# Minibinder design against Skp1-related protein

The target is Skp1-related protein from Auanema sp. JU1783.

Target sequence: MTDKDMSIEFSTPDGGNKKVPRHMAEYSLMVKRMVELYCQDGPLTEAIPLLKLNSSTLNCLVDWMTKKANNNDASNSSRSRESHHISDERYDGDNRLQDWERNFFVNLPRKQLFQLMNAANYMEIPSLVESGSCFISERISGLDLDQIRSYMNLRSDFNDEEENSLKQKYDWLNV

Starting binder: MIDINVLKTIIKHFIDNYEKKIKKAMEDDEEEAEEIKEEVEEIEEEALEAAEDDEDDDELKELLIEAAERFQALYRAVSSS

Structure prediction before any mutation:
Amino acid sequence: MTDKDMSIEFSTPDGGNKKVPRHMAEYSLMVKRMVELYCQDGPLTEAIPLLKLNSSTLNCLVDWMTKKANNNDASNSSRSRESHHISDERYDGDNRLQDWERNFFVNLPRKQLFQLMNAANYMEIPSLVESGSCFISERISGLDLDQIRSYMNLRSDFNDEEENSLKQKYDWLNV
Amino acid sequence: MIDINVLKTIIKHFIDNYEKKIKKAMEDDEEEAEEIKEEVEEIEEEALEAAEDDEDDDELKELLIEAAERFQALYRAVSSS
Repeated sequence: MTDKDMSIEFSTPDGGNKKVPRHMAEYSLMVKRMVELYCQDGPLTEAIPLLKLNSSTLNCLVDWMTKKANNNDASNSSRSRESHHISDERYDGDNRLQDWERNFFVNLPRKQLFQLMNAANYMEIPSLVESGSCFISERISGLDLDQIRSYMNLRSDFNDEEENSLKQKYDWLNV
Repeated sequence: MIDINVLKTIIKHFIDNYEKKIKKAMEDDEEEAEEIKEEVEEIEEEALEAAEDDEDDDELKELLIEAAERFQALYRAVSSS
């Protein structure tokens, strides 16, 4: 049982759980390798634990996968075949973000966006890493240096000693 | 804290965006545009080398800020008369 109707279940340590069609879950190369191995041994029956994601990030990721799948259906037209030059042409850098991608990322709080990007790297989702990084780079390209420092310094967890050490090392960037 | 591999990708796109802006601003002066492009490529190489040698996100953040300073200075020099 390895067809397109197979669903992949994800779980997170804080109790999140999502079922995703196989073709969407396989945007993750990590998942794609796992599914290919388990197809030899029968259907995958247990949730894949995503230890580095929380429930909110998993929900956001599944929303992204759904939107990407919907836009892949729309791009099955012949026009999408000529856009494969995006990585090699400089003009394609200006059009690298599709409208749906920009709309998706612009609605995310900065902390959520960074958590999603870390999840994309952890799960090996190259298209999400590329499009999200492109969006972030566009955001900081219009900022002055103090604003860039403020935007990029967002972090979720440092203990007091780590925070004090970073402040001393980079005080000239944020003052 | 954003992952070092994501930071590398962000820096790459950031440099590409500024390089294109500077090149368009200098389209009548190819020799000066090429010199600025070489400076941008050096900054990109420094950032990528630092990212490969060190998993310290703070070094990549410093390189991103230095690259932004250099690109903004170059952009102002090209755009001002």

All structures and binding effects described here are computed predictions, not laboratory measurements.

## 1. Phe14Ile

Phe14, in the binder's first helix, rests against target Ile140 and Ser141. The mutant is predicted to match the parent sequence in binding and is not kept. The binder shifts, and Ile14 meets target Ser137 and Ile140, so a smaller hydrophobic side chain appears sufficient.

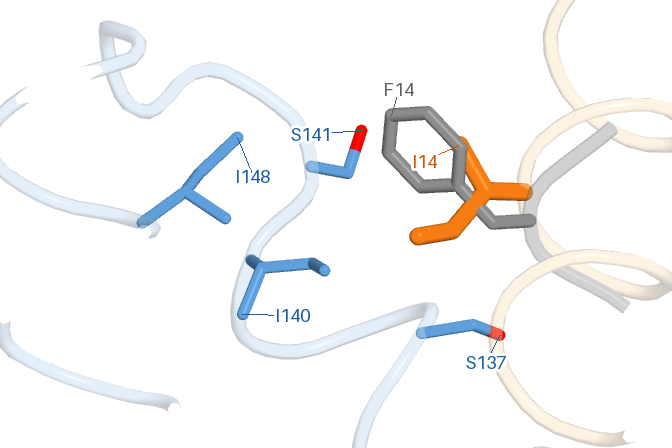
Phe14Ile near target Ser137, Ile140 and Ser141, with the old side chain gray, the new one orange and the target's residues blue. Only one of the repeated predictions is pictured each time, with dashes for its possible hydrogen bonds; the text counts only contacts that most of the models share.

## 2. Phe14His + Leu64Arg

Binder Phe14 and third-helix Leu64 both touch target Ile140. The modelled mutant associates far less readily than the parent sequence. No reliable binding arrangement emerges. Polar groups probably suit this hydrophobic patch poorly, though either mutation could be responsible.

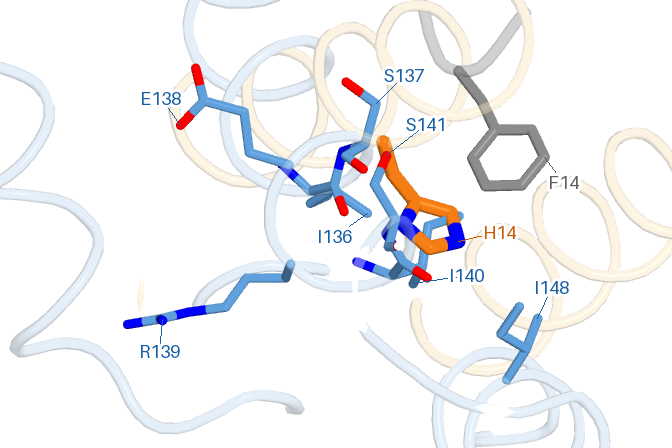
Phe14His, overlaid on the parent's pose, near target Ile140 and Ser141.

## 3. His13Asn + Asp58Pro

Binder His13 hydrogen-bonds to target Glu130 and lies against Ser133 and Cys134, while binder Asp58 has no lasting contact. In a word, the prediction is neutral, and the parent sequence stays. Asn13 bonds to target Arg96 instead, perhaps offsetting the lost contacts. Pro58 remains unengaged.

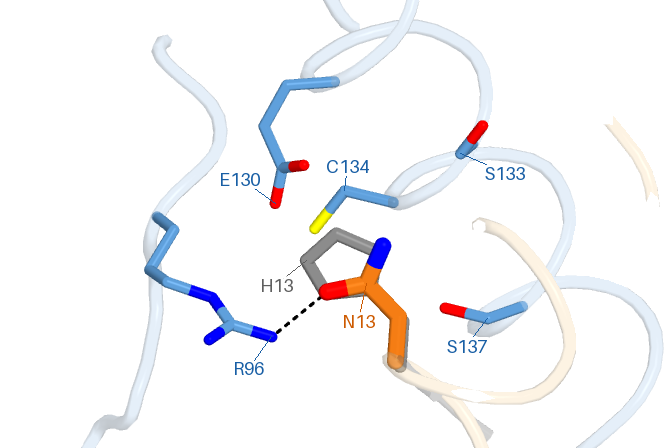
His13Asn near target Arg96, Glu130, Ser133 and Cys134.

## 4. Glu62Asp + Leu64Pro

In the binder's third helix, Glu62 makes no regular contact and Leu64 touches target Ile140. Introducing these mutations sharply decreases predicted affinity. The model cannot place the binder with confidence. Proline lacks the backbone NH that a helix needs, making it the likelier cause.

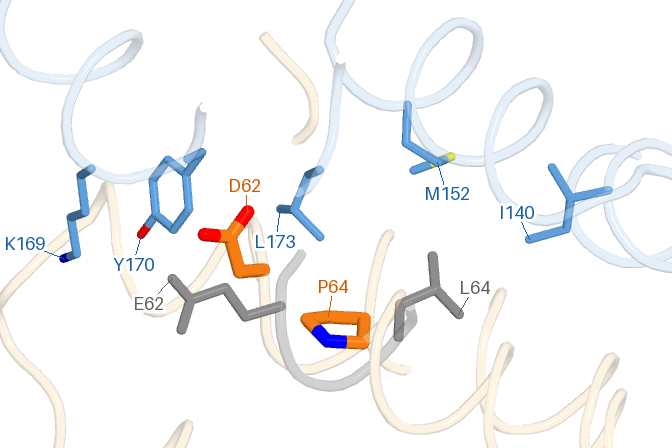
Glu62Asp + Leu64Pro, overlaid on the parent's pose, near target Ile140, Met152 and Tyr170.

## 5. Asn17Ile + Leu64Tyr

Binder Asn17 hydrogen-bonds to target Ser137, and binder Leu64 meets Ile140. The pair leaves predicted affinity about as it is and is not adopted. Ile17 lies against target Ser137 and Glu138, while Tyr64 loses contact. New packing in the shifted complex, including binder Ile2 against target Met152, may compensate.

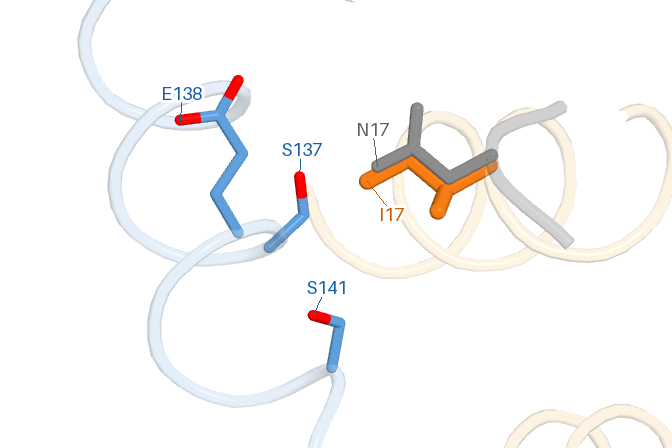
Asn17Ile near target Ser137, Glu138 and Ser141.

## 6. Leu64Arg

Binder Leu64, the neighbor of target Ile140, now changes alone. This mutant is predicted to underperform the parent sequence by a wide margin. No dependable complex forms in the model, probably because a charge is costly in this nonpolar spot. Arg64 alone could therefore account for mutant 2.

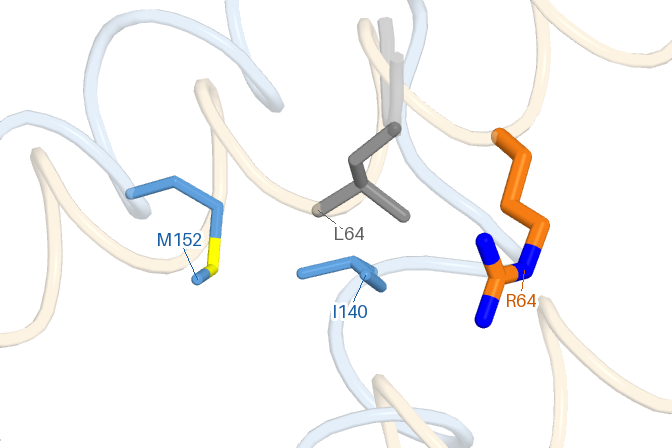
Leu64Arg, overlaid on the parent's pose, near target Ile140 and Met152.

## 7. Ile2Leu + Lys24Leu

Ile2, in the binder's N-terminal loop, touches target Phe114, while first-helix Lys24 has no steady partner. The modelled mutant associates more readily and becomes the parent sequence. Leu2 still meets Phe114, Leu24 stays off the target, and several other contacts disappear as the binder shifts. The contacts do not explain the gain.

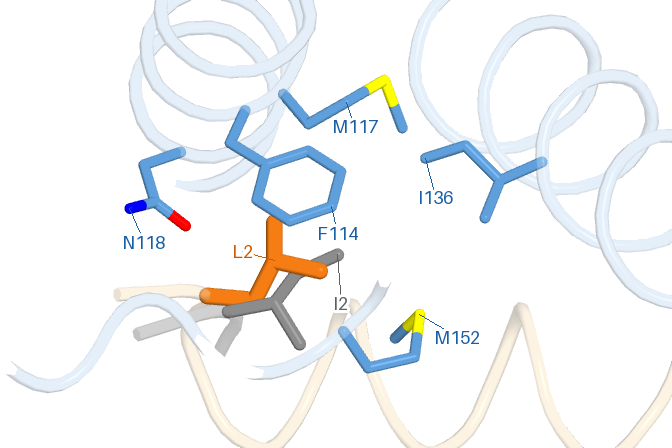
Ile2Leu near target Phe114, Met117 and Met152.

## 8. Asn17Phe + Leu24Lys

Binder Asn17 bonds to target Ser137, and the unengaged binder Leu24 reverts to lysine. The computed verdict is neutral, so the parent sequence stands. Phe17 lies against target Glu138 and Ser141, and binder Tyr18 and Leu64 regain contacts. Packing may substitute for the lost hydrogen bond.

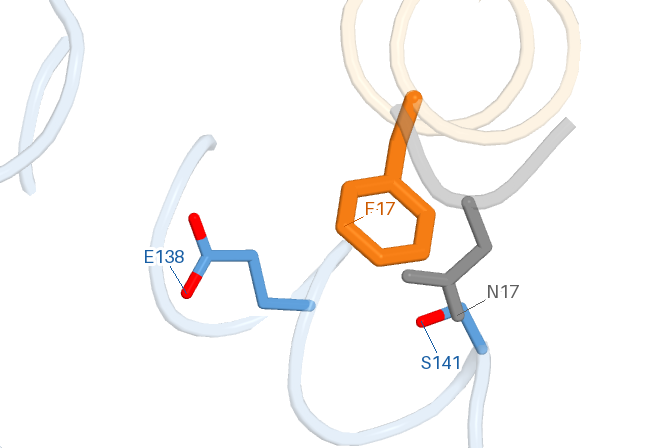
Asn17Phe near target Glu138 and Ser141, with the old binder overlaid on the new pose.

## 9. Asp53Ala

Asp53, in the binder's second helix, has no lasting target contact. Introducing alanine leaves expected affinity essentially unchanged, and it is not kept. Ala53 is also unengaged, which probably explains the tolerance, although the shifted binder gains a salt bridge from its Glu62 to target Arg149.

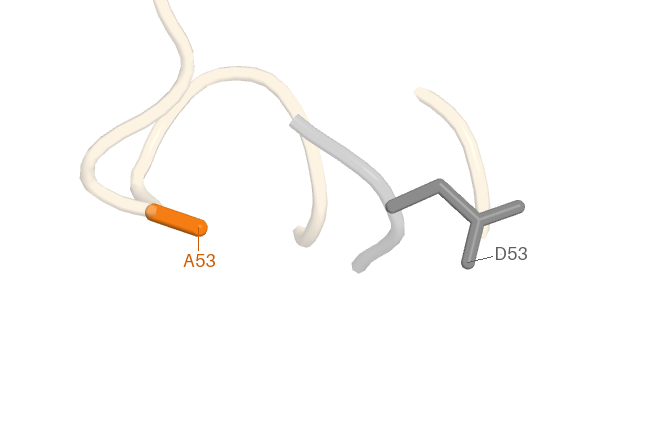
Close-up of Asp53Ala, with the old binder overlaid on the new pose.

## 10. Leu2Met

Binder Leu2 sits against target Phe114. The mutation improves predicted affinity and is carried into the parent sequence. Met2 keeps that contact and also reaches target Met152, while binder Tyr18 returns to target Ser141. The longer, flexible side chain plausibly helps by spanning two hydrophobic residues.

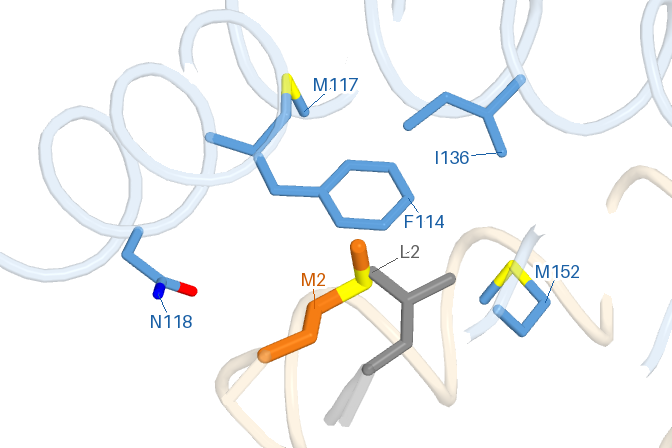
Leu2Met near target Phe114 and Met152.

## 11. Met1Gly

Binder Met1 hydrogen-bonds through its backbone to target Asn118. The mutant is predicted to bind on a par with the parent sequence, which is retained. Gly1 makes the same bond, suggesting that the side chain matters little.

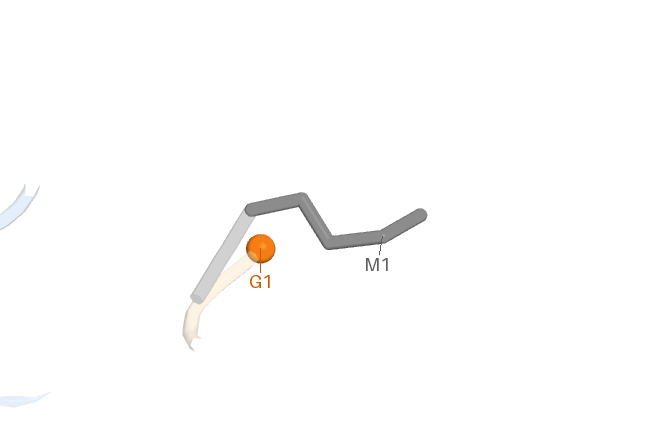
Close-up of Met1Gly.

## 12. Glu46Gln + Leu64Tyr

Glu46, in the binder's second helix, has no steady partner, whereas binder Leu64 now nestles among target Ile140, Ile148 and Met152. The modelled mutant associates less readily than the parent sequence. Gln46 reaches target Trp172, but Tyr64 loses leucine's contacts. The bulky, polar-tipped ring may fit that cluster poorly, though its effect is not isolated.

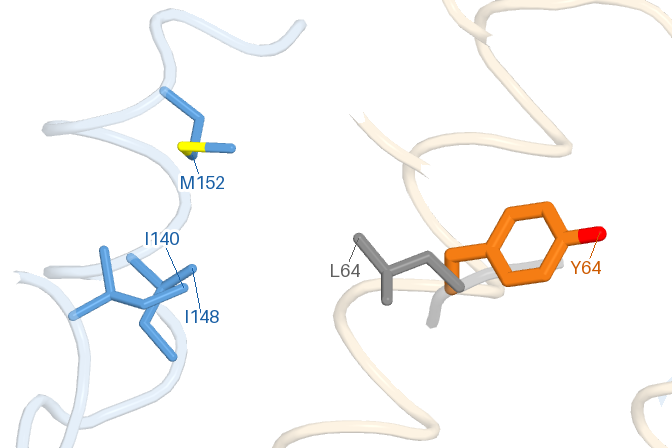
Leu64Tyr near target Ile140, Ile148 and Met152.

## 13. Asn17Ile + Leu64Tyr

This pair recurs in the current parent sequence, where Asn17 bonds to target Ser137 and Ser141, and Leu64 meets target Ile140, Ile148 and Met152. The prediction, in short, is much worse. Ile17 only grazes target Ser137 and Glu138, and Tyr64 is disengaged. Both original residues do more here than before mutant 5, which may explain why replacing them now costs so much.

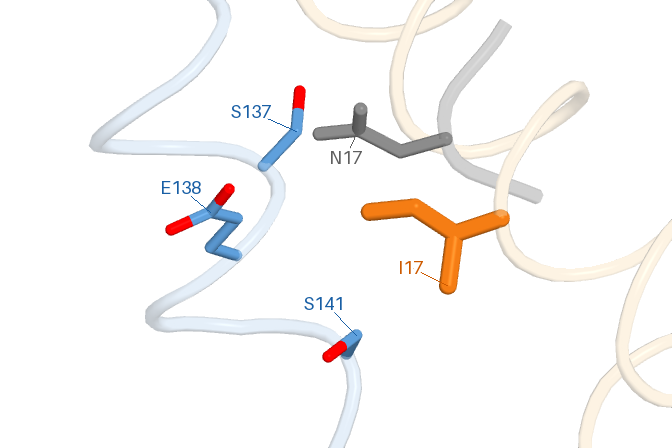
Asn17Ile near target Ser137, Glu138 and Ser141, with the old binder overlaid on the new pose.

## 14. Ile10Gln

Ile10, in the binder's first helix, lies against target Ser133 and Ile136. Introducing glutamine greatly decreases predicted affinity. Gln10 keeps both neighbors and hydrogen-bonds to target Ser137 and the Ser133 backbone, while binder Asp3 loses target Asn121. The new bonds probably fail to repay the cost of stripping water from an amide.

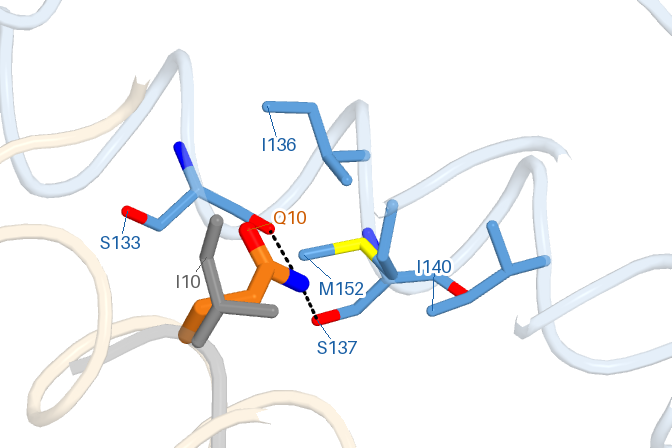
Ile10Gln near target Ser133, Ile136 and Ser137.

## 15. Lys20Arg

Binder Lys20 touches Gly93 in a target loop. The mutation leaves computed affinity about where it is and is not adopted. Arg20 touches target Asp94 instead. Both side chains are long and positive, and likely suit this acidic loop equally well.

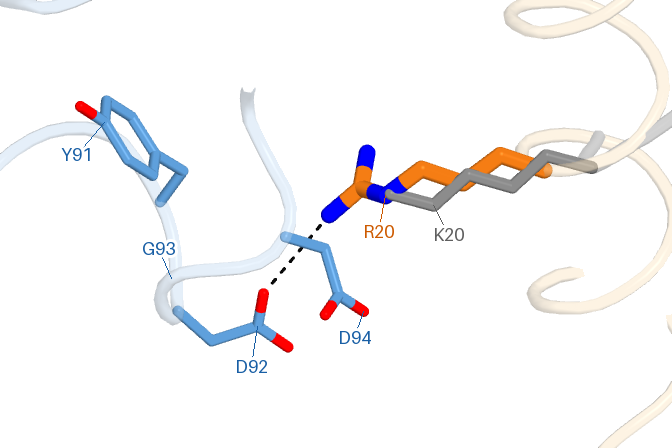
Lys20Arg near target Asp92, Gly93 and Asp94.

## 16. Asp16Gly + Glu46Gln

Binder Asp16 only brushes target Arg96, and binder Glu46 has no regular partner. The mutant is predicted to outperform the parent sequence and replaces it. Gly16 makes no steady contact, while Gln46 rests on target Trp172. Binder Ala50 and Asp54 gain target Tyr170, and Asp54 forms a salt bridge with target Lys169. Removing negative charge may help engage the target's C-terminal region, but neither mutation can be credited alone.

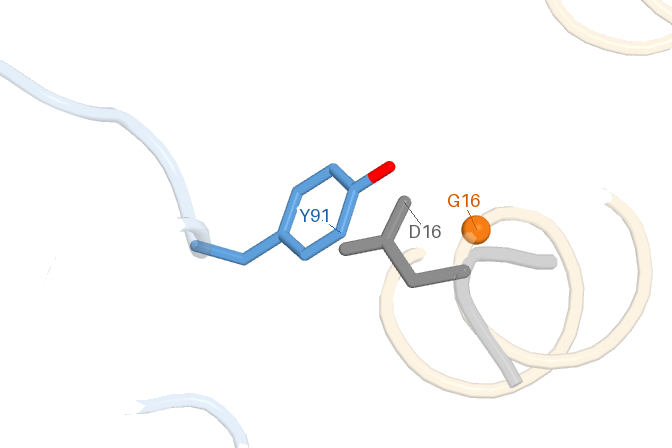
Asp16Gly near target Tyr91, with the old binder overlaid on the new pose.

## 17. Met2Val + Ile65Tyr

Binder Met2 spans target Phe114 and Met152, and third-helix Ile65 meets target Ile148, Arg149 and Leu154. The modelled mutant associates far less readily than the parent sequence. Val2 reaches only Phe114, Tyr65 disengages, and the shifted binder loses its Gln46 contact with target Trp172 and its Ala50 contact with Tyr170. Valine may be too short, tyrosine too bulky, or both.

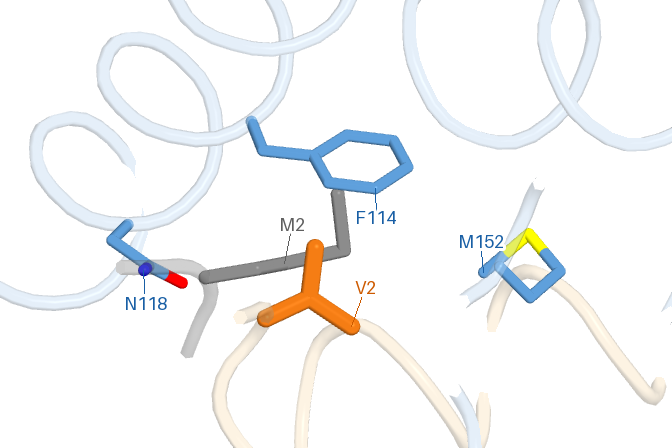
Met2Val near target Phe114, Asn118 and Met152.

## What the predictions favor

The best design is mutant 16, which carries Ile2Met, Asp16Gly, Lys24Leu and Glu46Gln and is predicted to bind far better than the starting binder.

Final binder: MMDINVLKTIIKHFIGNYEKKIKLAMEDDEEEAEEIKEEVEEIEEQALEAAEDDEDDDELKELLIEAAERFQALYRAVSSS

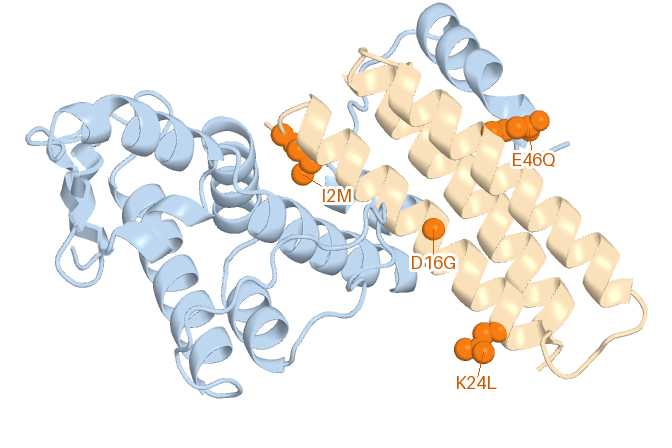
The final complex, with the target pale blue, the binder pale orange and the side chains that differ from the start as orange spheres.

The predictions favor a hydrophobic center facing target Phe114, Ile136, Ile140, Ile148 and Met152. On the binder, that means a long methionine at position 2, isoleucine at 10, phenylalanine or isoleucine at 14, leucine at 64 and, less certainly, isoleucine at 65.

Around this center, binder Asp3 and His13 hydrogen-bond to target Asn121 and Glu130. The second and third helices engage the target's C-terminal region, with binder Gln46 on Trp172, Ala50 on Tyr170, and Asp54 and Asp58 paired with Lys169 and Arg155. Binder positions 1, 20 and 53 tolerate the substitutions tried.

The predictions argue against glutamine at binder position 10 and arginine at 64, and, from paired mutations only, against proline at 64 and tyrosine at 64 or 65. In this center, nonpolar fit appears to matter more than extra hydrogen bonds.